# Fitting a minibinder to a NUDIX domain-containing protein

How can a small protein cover exposed hydrophobic side chains while also satisfying the charges and backbone groups around them? That is the problem posed by this site on a NUDIX domain-containing protein from Actinomycetes. Its strands and loops place leucine, valine and tryptophan among polar groups that need a partner if water is displaced.

Target sequence: MDDPKRVRTASVLLVDVQGRLLLQLRDGKAPVGPNKWAIPGGYINPGETPEFAAQRELREETGLVATNASFGLFWHGLRTFSNALGHAEWNVYCAATQAKQEDVVLGEGAAMVFLSPPEIDQLPLVENARYFVRKFLNSAHYQRLRTHR

Starting binder, 73 residues: MKSMFSSNLSKEERRELGEEFREVVIALMTAKEKKKNTKKLRKKLRSVLERIEGGGKYKPNIEGRLKFLLDED

Backbone model:
């Protein structure tokens, strides 16, 4: 049995000084999850490490860079979501940021917004983002990052 | 890749408008999710975008990217 086409992705859960997460509102033409919120990220290019891809995607989509001191792996594995393009390898990183809403430079999607956990609960997230954000907000990684100086 | 904010805005103006932008986008998305009227919030978003541009025209790609939020559904 042949493995389905495997996609490799890298993304970053960026936490600001107020404990908010930077999420992307996908535009109405997005092939997966139009008009829903997603974690900034994208495909890992041939020859890239997941870590490099995560940092590249963050810069391309938001203009922000993750600091090395707080940057770390949150979740890695194979998982299929009903709204995903096939079976995927997920590399989800996290980092703290001093960036504010006005520092974000929109490179993709309809908007890129720092959202608090209560705000996220009321908004439509793509399935993979809902899964990872829920796990992340209940994790030691998040608690450490929200208090990072 | 282009900043939303006009270079003519002060640091304090950018901070205030950044938070106002964030708040109106969240309110608008929440209203859409709950199938509430969005007319007042869409007008507010347009006003915020005009102020982000420094009282001038919207940047060329911002309104297009935000069309989902600005259009009546």
């Amino acid at each position: 049995m042949d493995d389905p086409k495997r996609v490799r992705t890298a993304s970053v859960l960026l936490v600001d000084v107020q404990g908010r997460l930077l999420l992307q509102l996908r535009d109405g033409k997005a092939p997966v999850g139009p008009n829903k919120w997603a974690i900034p990220g994208g495909y890992i290019n041939p020859g890239e490490t997941p870590e490099f891809a995560a940092q590249r995607e963050l810069r391309e989509e938001t203009g922000l860079v993750a600091t090395n001191a707080s940057f770390g792996l949150f979740w890695h594995g194979l998982r299929t979501f009903s709204n995903a393009l096939g079976h995927a390898e997920w590399n989800v990183y996290c980092a703290a940021t001093q960036a504010k809403q006005e520092d974000v430079v929109l490179g993709e999607g309809a908007a890129m917004v720092f959202l608090s956990p209560p705000e996220i609960d009321q908004l439509p997230l793509v399935e993979n983002a809902r899964y990872f954000v829920r796990k992340f907000l209940n994790s030691a990684h998040y608690q450490r990052l929200r208090t990072h100086r | 890749m282009k900043s939303m904010f006009s270079s003519n805005l002060s640091k304090e103006e950018r901070r205030e408008l950044g938070e106002e932008f964030r708040e109106v986008v969240i309110a608008l998305m929440t209203a859409k999710e709950k199938k509430k009227n969005t007319k007042k919030l869409r007008k507010k978003l347009r006003s915020v975008l005009e102020r982000i541009e420094g009282g001038g025209k919207y940047k060329p790609n911002i309104e297009g990217r935000l069309k989902f939020l600005l259009d009546e559904d």

All structures and binding changes here are computed, not measured in the lab. Each candidate edits the best design so far and is compared with it. Residues belong to the binder unless marked as the target's.

## Candidate 1

Would I regret ordering F to Y at position 5, R to T at 15, V to A at 25 and F to A at 68?

Prediction: Not really; binding is about the same, and the starting design stays.

Y5 and T15 keep contact with target E102, T15 through a hydrogen bond. The small A25 loses target W37, and A68 trades target N35 for A110. Neither V25 nor F68 seems indispensable in this combination.

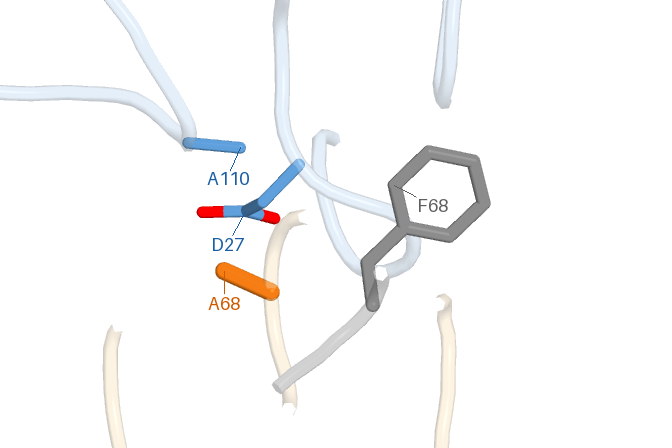
F to A at position 68 near target D27 and A110, with the old binder laid onto the new pose (old side chain gray, new orange, target residues blue). The close-ups each come from a single predicted structure, whose polar contacts are dashed; only those that persist from model to model count as bonds in the text.

## Candidate 2

Claim: S to I at position 3, E to F at 19, E to R at 33 and F to L at 68 improve predicted binding. Agree or disagree?

Prediction: Disagree; binding is worse.

Uncharged F19 cannot keep the first helix's salt bridge to target R20. R33 exchanges packing against target P124 for a hydrogen bond to the target's Q122 backbone, L68 moves from target N35 to D27, and I3 meets target L106. The missing charge pair is one plausible cost.

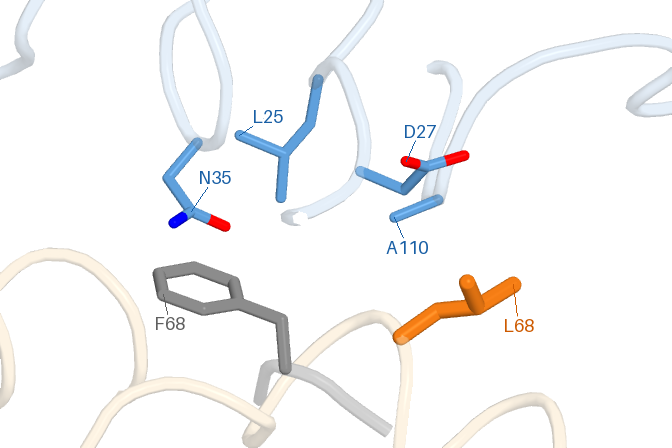
F to L at position 68, with target L25, D27, N35 and A110.

## Candidate 3

Are S to P at position 3, G to F at 18, R to E at 22 and R to Q at 65 expected to enhance or reduce affinity?

Prediction: They are expected to reduce it greatly.

No reliable pose emerges. Beforehand, R22 in the first helix lies against target R20, Q101, V113 and F114, hydrogen-bonds to the target's F114 backbone and pairs with target E119. Glutamate would reverse that charge and remove the donor, though a bulky F18 could also interfere.

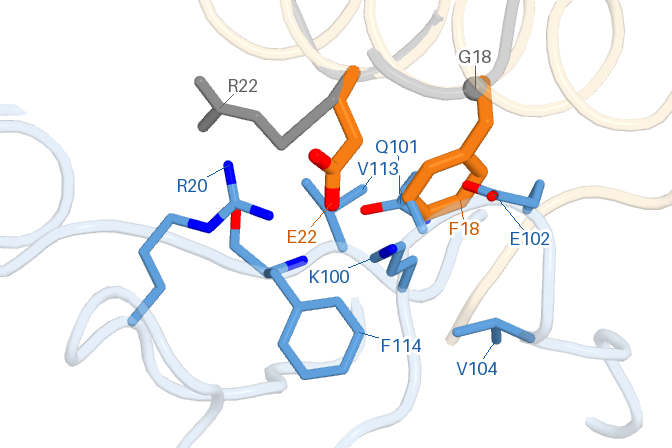
R to E at position 22 and G to F at 18, laid onto the earlier pose near target R20, Q101, E102 and F114.

## Candidate 4

Is this binder improved by V to D at position 25 and M to F at 29?

Prediction: It appears not; binding worsens sharply.

V25 and M29 originally share target W37, and M29 also reaches target L25 and P124. The candidate cannot be placed confidently. Burying aspartate in this hydrophobic patch is probably costly, but its effect cannot be separated from that of F29.

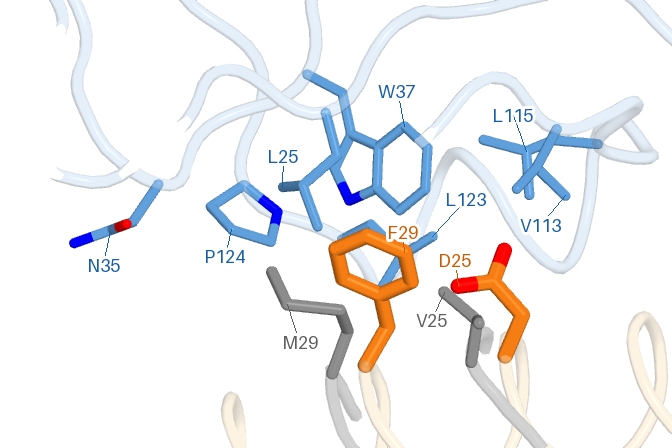
M to F at position 29 and V to D at 25, laid onto the earlier pose near target L25, W37 and P124.

## Candidate 5

With G to S at position 18 and M to L at 29, does the modelled binder hold more tightly?

Prediction: No; binding is far weaker.

These modest edits leave the pose uncertain. G18 only grazes target Q101 and E102, perhaps with little room for a side chain. Alternatively, branched leucine may fit against target W37 less well than flexible methionine.

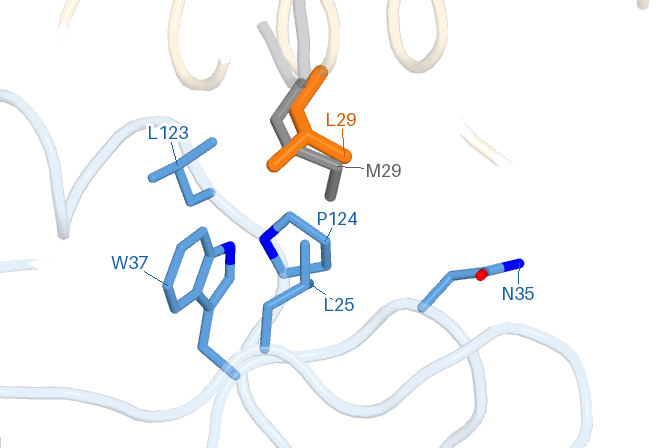
M to L at position 29, with target L25, W37 and P124.

## Candidate 6

How would you classify R to F at position 14, E to F at 19, F to L at 21 and M to Q at 29: enhancing, reducing or neutral for predicted affinity?

Prediction: Strongly affinity-reducing.

The edits remove the charges facing target E102 and R20 and put a polar amide where methionine meets the hydrophobic patch. Any of these could hurt, and there is no dependable pose to distinguish them.

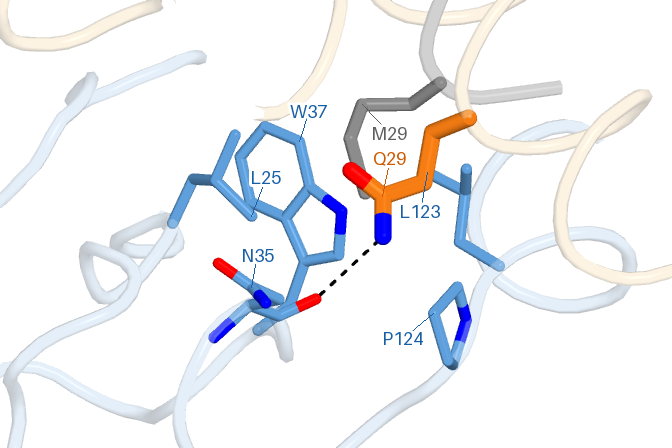
M to Q at position 29, with target L25, W37 and P124.

## Candidate 7

Would I regret ordering E to Y at position 19 and R to A at 22?

Prediction: Probably; binding gets much worse.

Y19 finds no steady partner, and A22 retains only target Q101. The salt bridges to target R20 and E119 disappear along with the hydrogen bond to target F114, suggesting that this polar cluster anchors the helix.

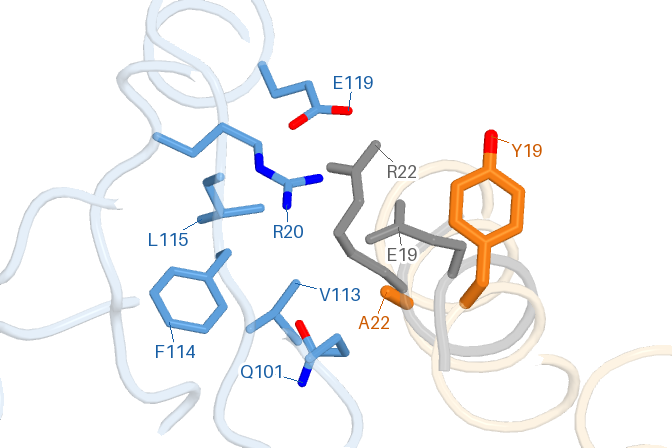
R to A at position 22 and E to Y at 19, with target R20, Q101, F114 and E119.

## Candidate 8

Claim: L to V at position 28 and F to Y at 68 improve predicted binding. Agree or disagree?

Prediction: Agree, it binds better, and both edits carry forward.

Position 28 has no steady target contact before or after. Y68, in the third helix, rests against target N35 just as phenylalanine does. Its hydroxyl may suit that polar neighbourhood, but the contacts do not explain the gain.

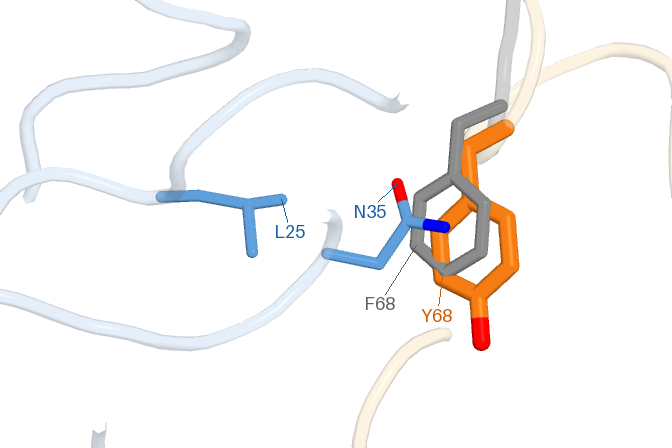
F to Y at position 68, with target L25 and N35.

## Candidate 9

Are R to A at position 22, T to R at 30, E to R at 33 and L to R at 69 expected to enhance or reduce affinity?

Prediction: A large reduction is expected.

Alanine cannot supply R22's polar interactions, while arginines replace residues that lie against nonpolar target P124 and L25. Both changes look unfavorable, although no trustworthy pose is available to check.

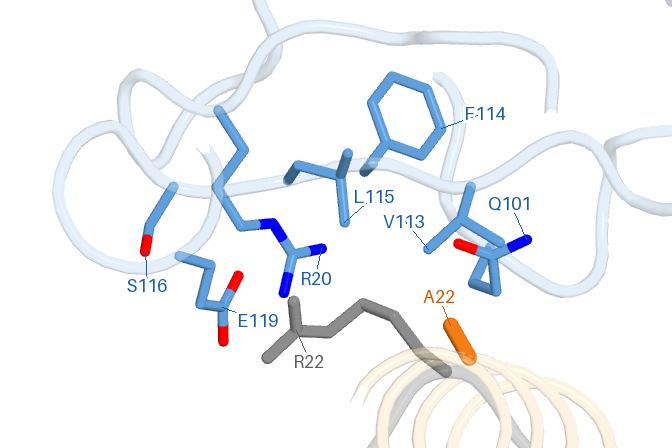
R to A at position 22, laid onto the earlier pose near target R20, F114 and E119.

## Candidate 10

Is this binder improved by T to I at position 30 and E to P at 72?

Prediction: It appears not; binding hardly changes, and neither edit is kept.

I30 settles against target Q122 and L123, which threonine only brushes. Loop position 72 still has no steady partner. Extra contact does not necessarily make a better design.

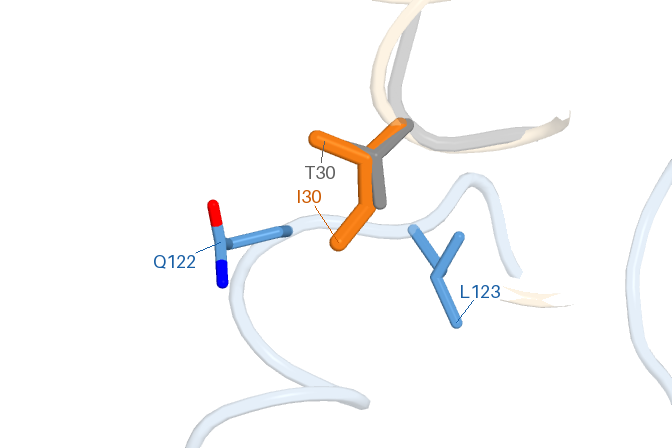
T to I at position 30, with target Q122 and L123.

## Candidate 11

With R to A at position 22 and L to I at 69, does the modelled binder hold more tightly?

Prediction: No; binding is much weaker.

I69 preserves contact with target L25, whereas A22 loses every partner except target Q101. E19 is unedited this time, which strengthens the case for R22's importance without isolating it.

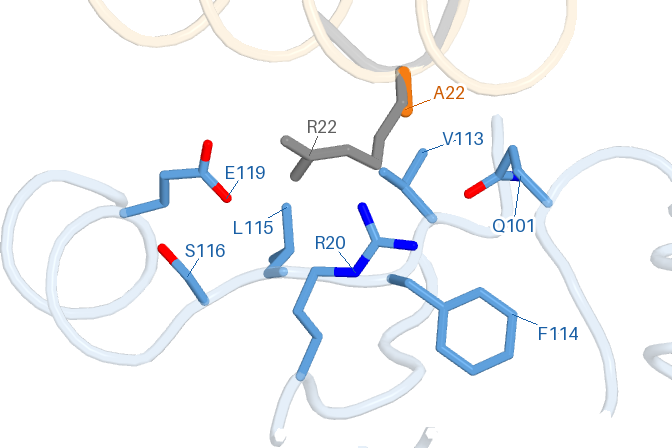
R to A at position 22, with target Q101, V113, F114 and E119.

## Candidate 12

How would you classify R to W at position 22 and R to Y at 65: enhancing, reducing or neutral for predicted affinity?

Prediction: Strongly affinity-reducing.

The binder finds no convincing placement. Tryptophan offers bulk but no charge for target E119, so size alone seems insufficient at 22. Replacing R65, which skims the target loop around L106, may contribute.

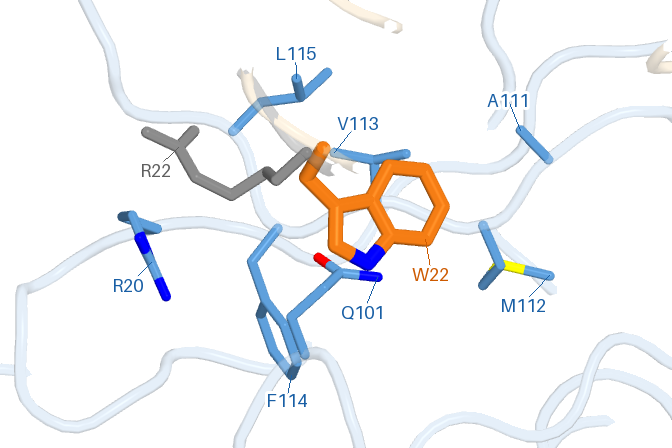
R to W at position 22, laid onto the earlier pose near target R20, Q101 and F114.

## Candidate 13

Would I regret ordering E to D at position 19 and I to P at 26?

Prediction: Probably; binding gets far worse.

D19 keeps the charge yet loses target R20, suggesting that reach matters. P26 retains target L115 but gives up target V113 and E119. Proline also lacks a backbone amide hydrogen and may distort the first helix.

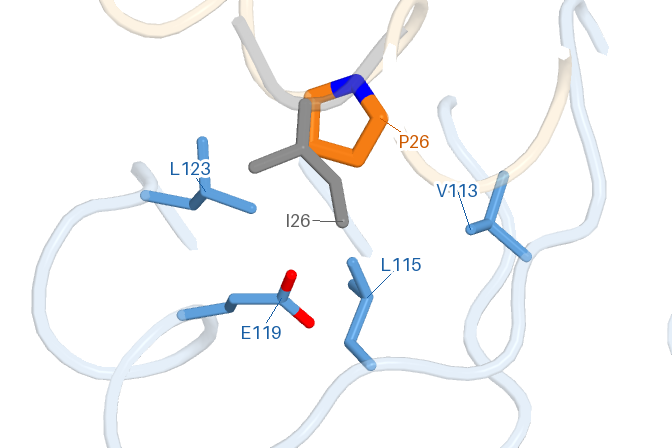
I to P at position 26, with target V113, L115 and E119.

## Candidate 14

Claim: R to L at position 65 and Y to L at 68 improve predicted binding. Agree or disagree?

Prediction: Disagree; it binds worse.

L65 meets target A110 and A111, and L68 touches target L25 as well as N35. However, the pose shifts: M1 loses target E60 and V105, and I26 loses target V113. New packing on the third helix may come at the expense of fit elsewhere.

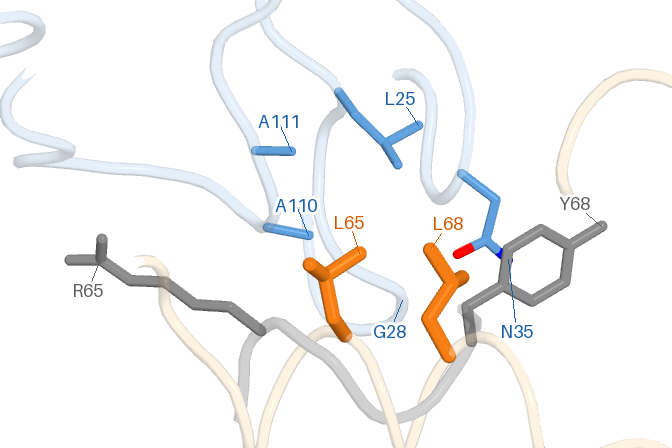
R to L at position 65 and Y to L at 68 near target L25, N35 and A110, with the old binder laid onto the new pose.

## Candidate 15

Are M to F at position 1, R to Q at 15, L to Y at 66 and L to F at 69 expected to enhance or reduce affinity?

Prediction: They are expected to reduce it sharply.

F1 trades target E60 for R59 and G63, Q15 adds target K100, and both Y66 and F69 reach target A111. Meanwhile, V25 loses target W37 and M29 loses target P124. The larger rings may disturb the first helix's seating, but the contacts do not explain so large a drop.

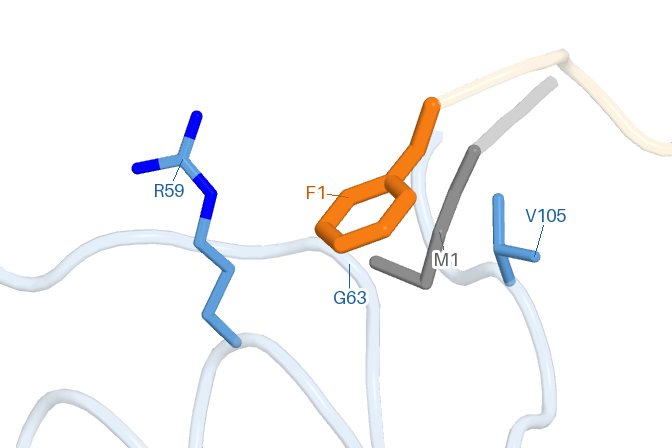
M to F at position 1 near target R59, G63 and V105, with the old binder laid onto the new pose.

## Candidate 16

Is this binder improved by M to V at position 1 and F to L at 5?

Prediction: It appears not; binding worsens.

In the opening loop, V1 loses target E60 and V105, and L5 loses target E102. I26 also slips off target V113. The smaller side chains probably lack the reach to hold this loop against the target.

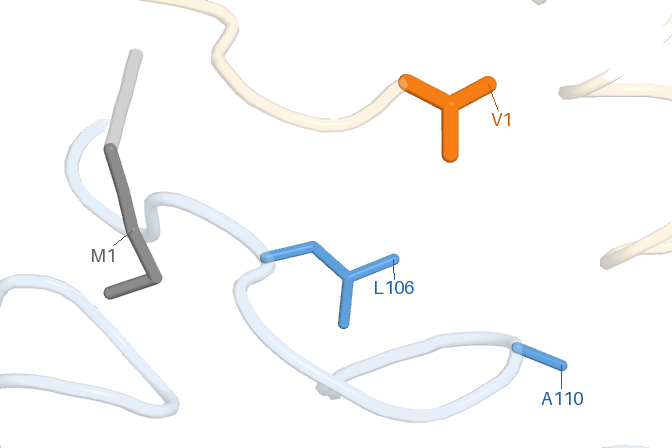
M to V at position 1 near target L106 and A110, with the old binder laid onto the new pose.

## Candidate 17

With M to Y at position 29, E to L at 33, Y to P at 58 and E to R at 63, does the modelled binder hold more tightly?

Prediction: Yes, it binds more tightly, and all four edits are kept.

Y29 retains target L25, W37 and P124, adds target L123, and hydrogen-bonds to the target's N35 backbone. L33 gives target P124 a nonpolar neighbour in place of a charged one. Position 58 still has no steady contact, and R63 loses a backbone hydrogen bond to target K29. Tyrosine's ring and hydroxyl plausibly suit this hydrophobic patch with its polar rim, but no edit is tested alone.

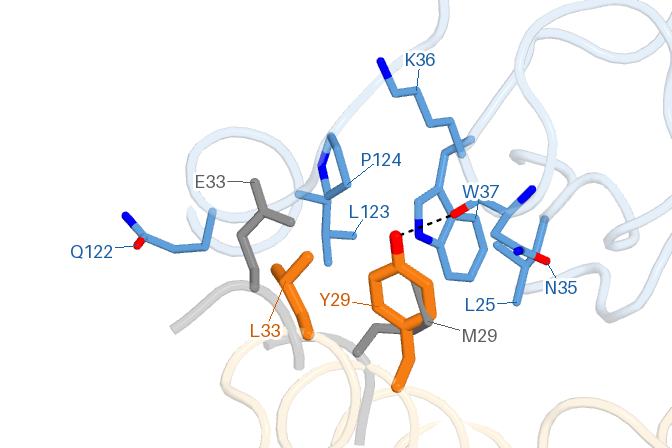
M to Y at position 29 and E to L at 33, with target L25, N35, W37, L123 and P124.

## What the target wants

Candidate 17, which inherits the edits of candidate 8, is the best overall and is predicted to bind far better than the starting design.

Final sequence: MKSMFSSNLSKEERRELGEEFREVVIAVYTAKLKKKNTKKLRKKLRSVLERIEGGGKPKPNIRGRLKYLLDED

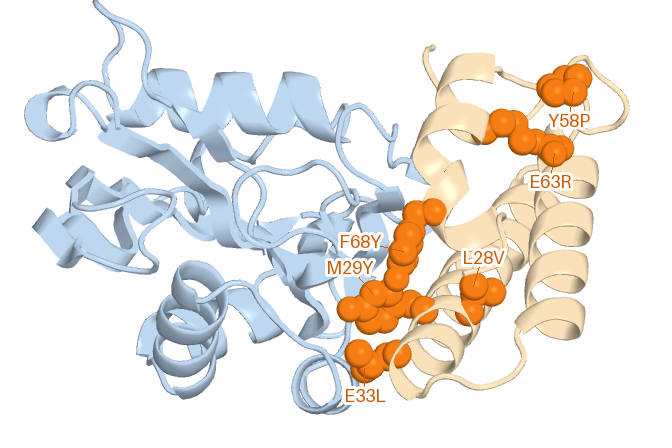
The final complex, with the target pale blue, the binder pale orange and side chains that differ from the start as orange spheres.

The predictions favor a first helix with arginine at 22, engaging target E119 and the target's F114 backbone, and glutamate at 19, reaching target R20. Further along, they favor nonpolar V25, I26 and L33 against target V113, L115 and P124, with tyrosine at 29 combining packing and a hydrogen bond.

On the third helix, they favor R65 beside the backbone of target L106 and G107, Y68 against target N35, and L69 against target L25. F5, R14 and R15 gather around target E102.

Because the edits come in groups, individual preferences remain inferences. The predictions argue against replacing R22, shortening or neutralizing E19, putting proline at 26, burying charge in the hydrophobic patch, trimming the opening loop's side chains, or adding new packing that displaces existing contacts.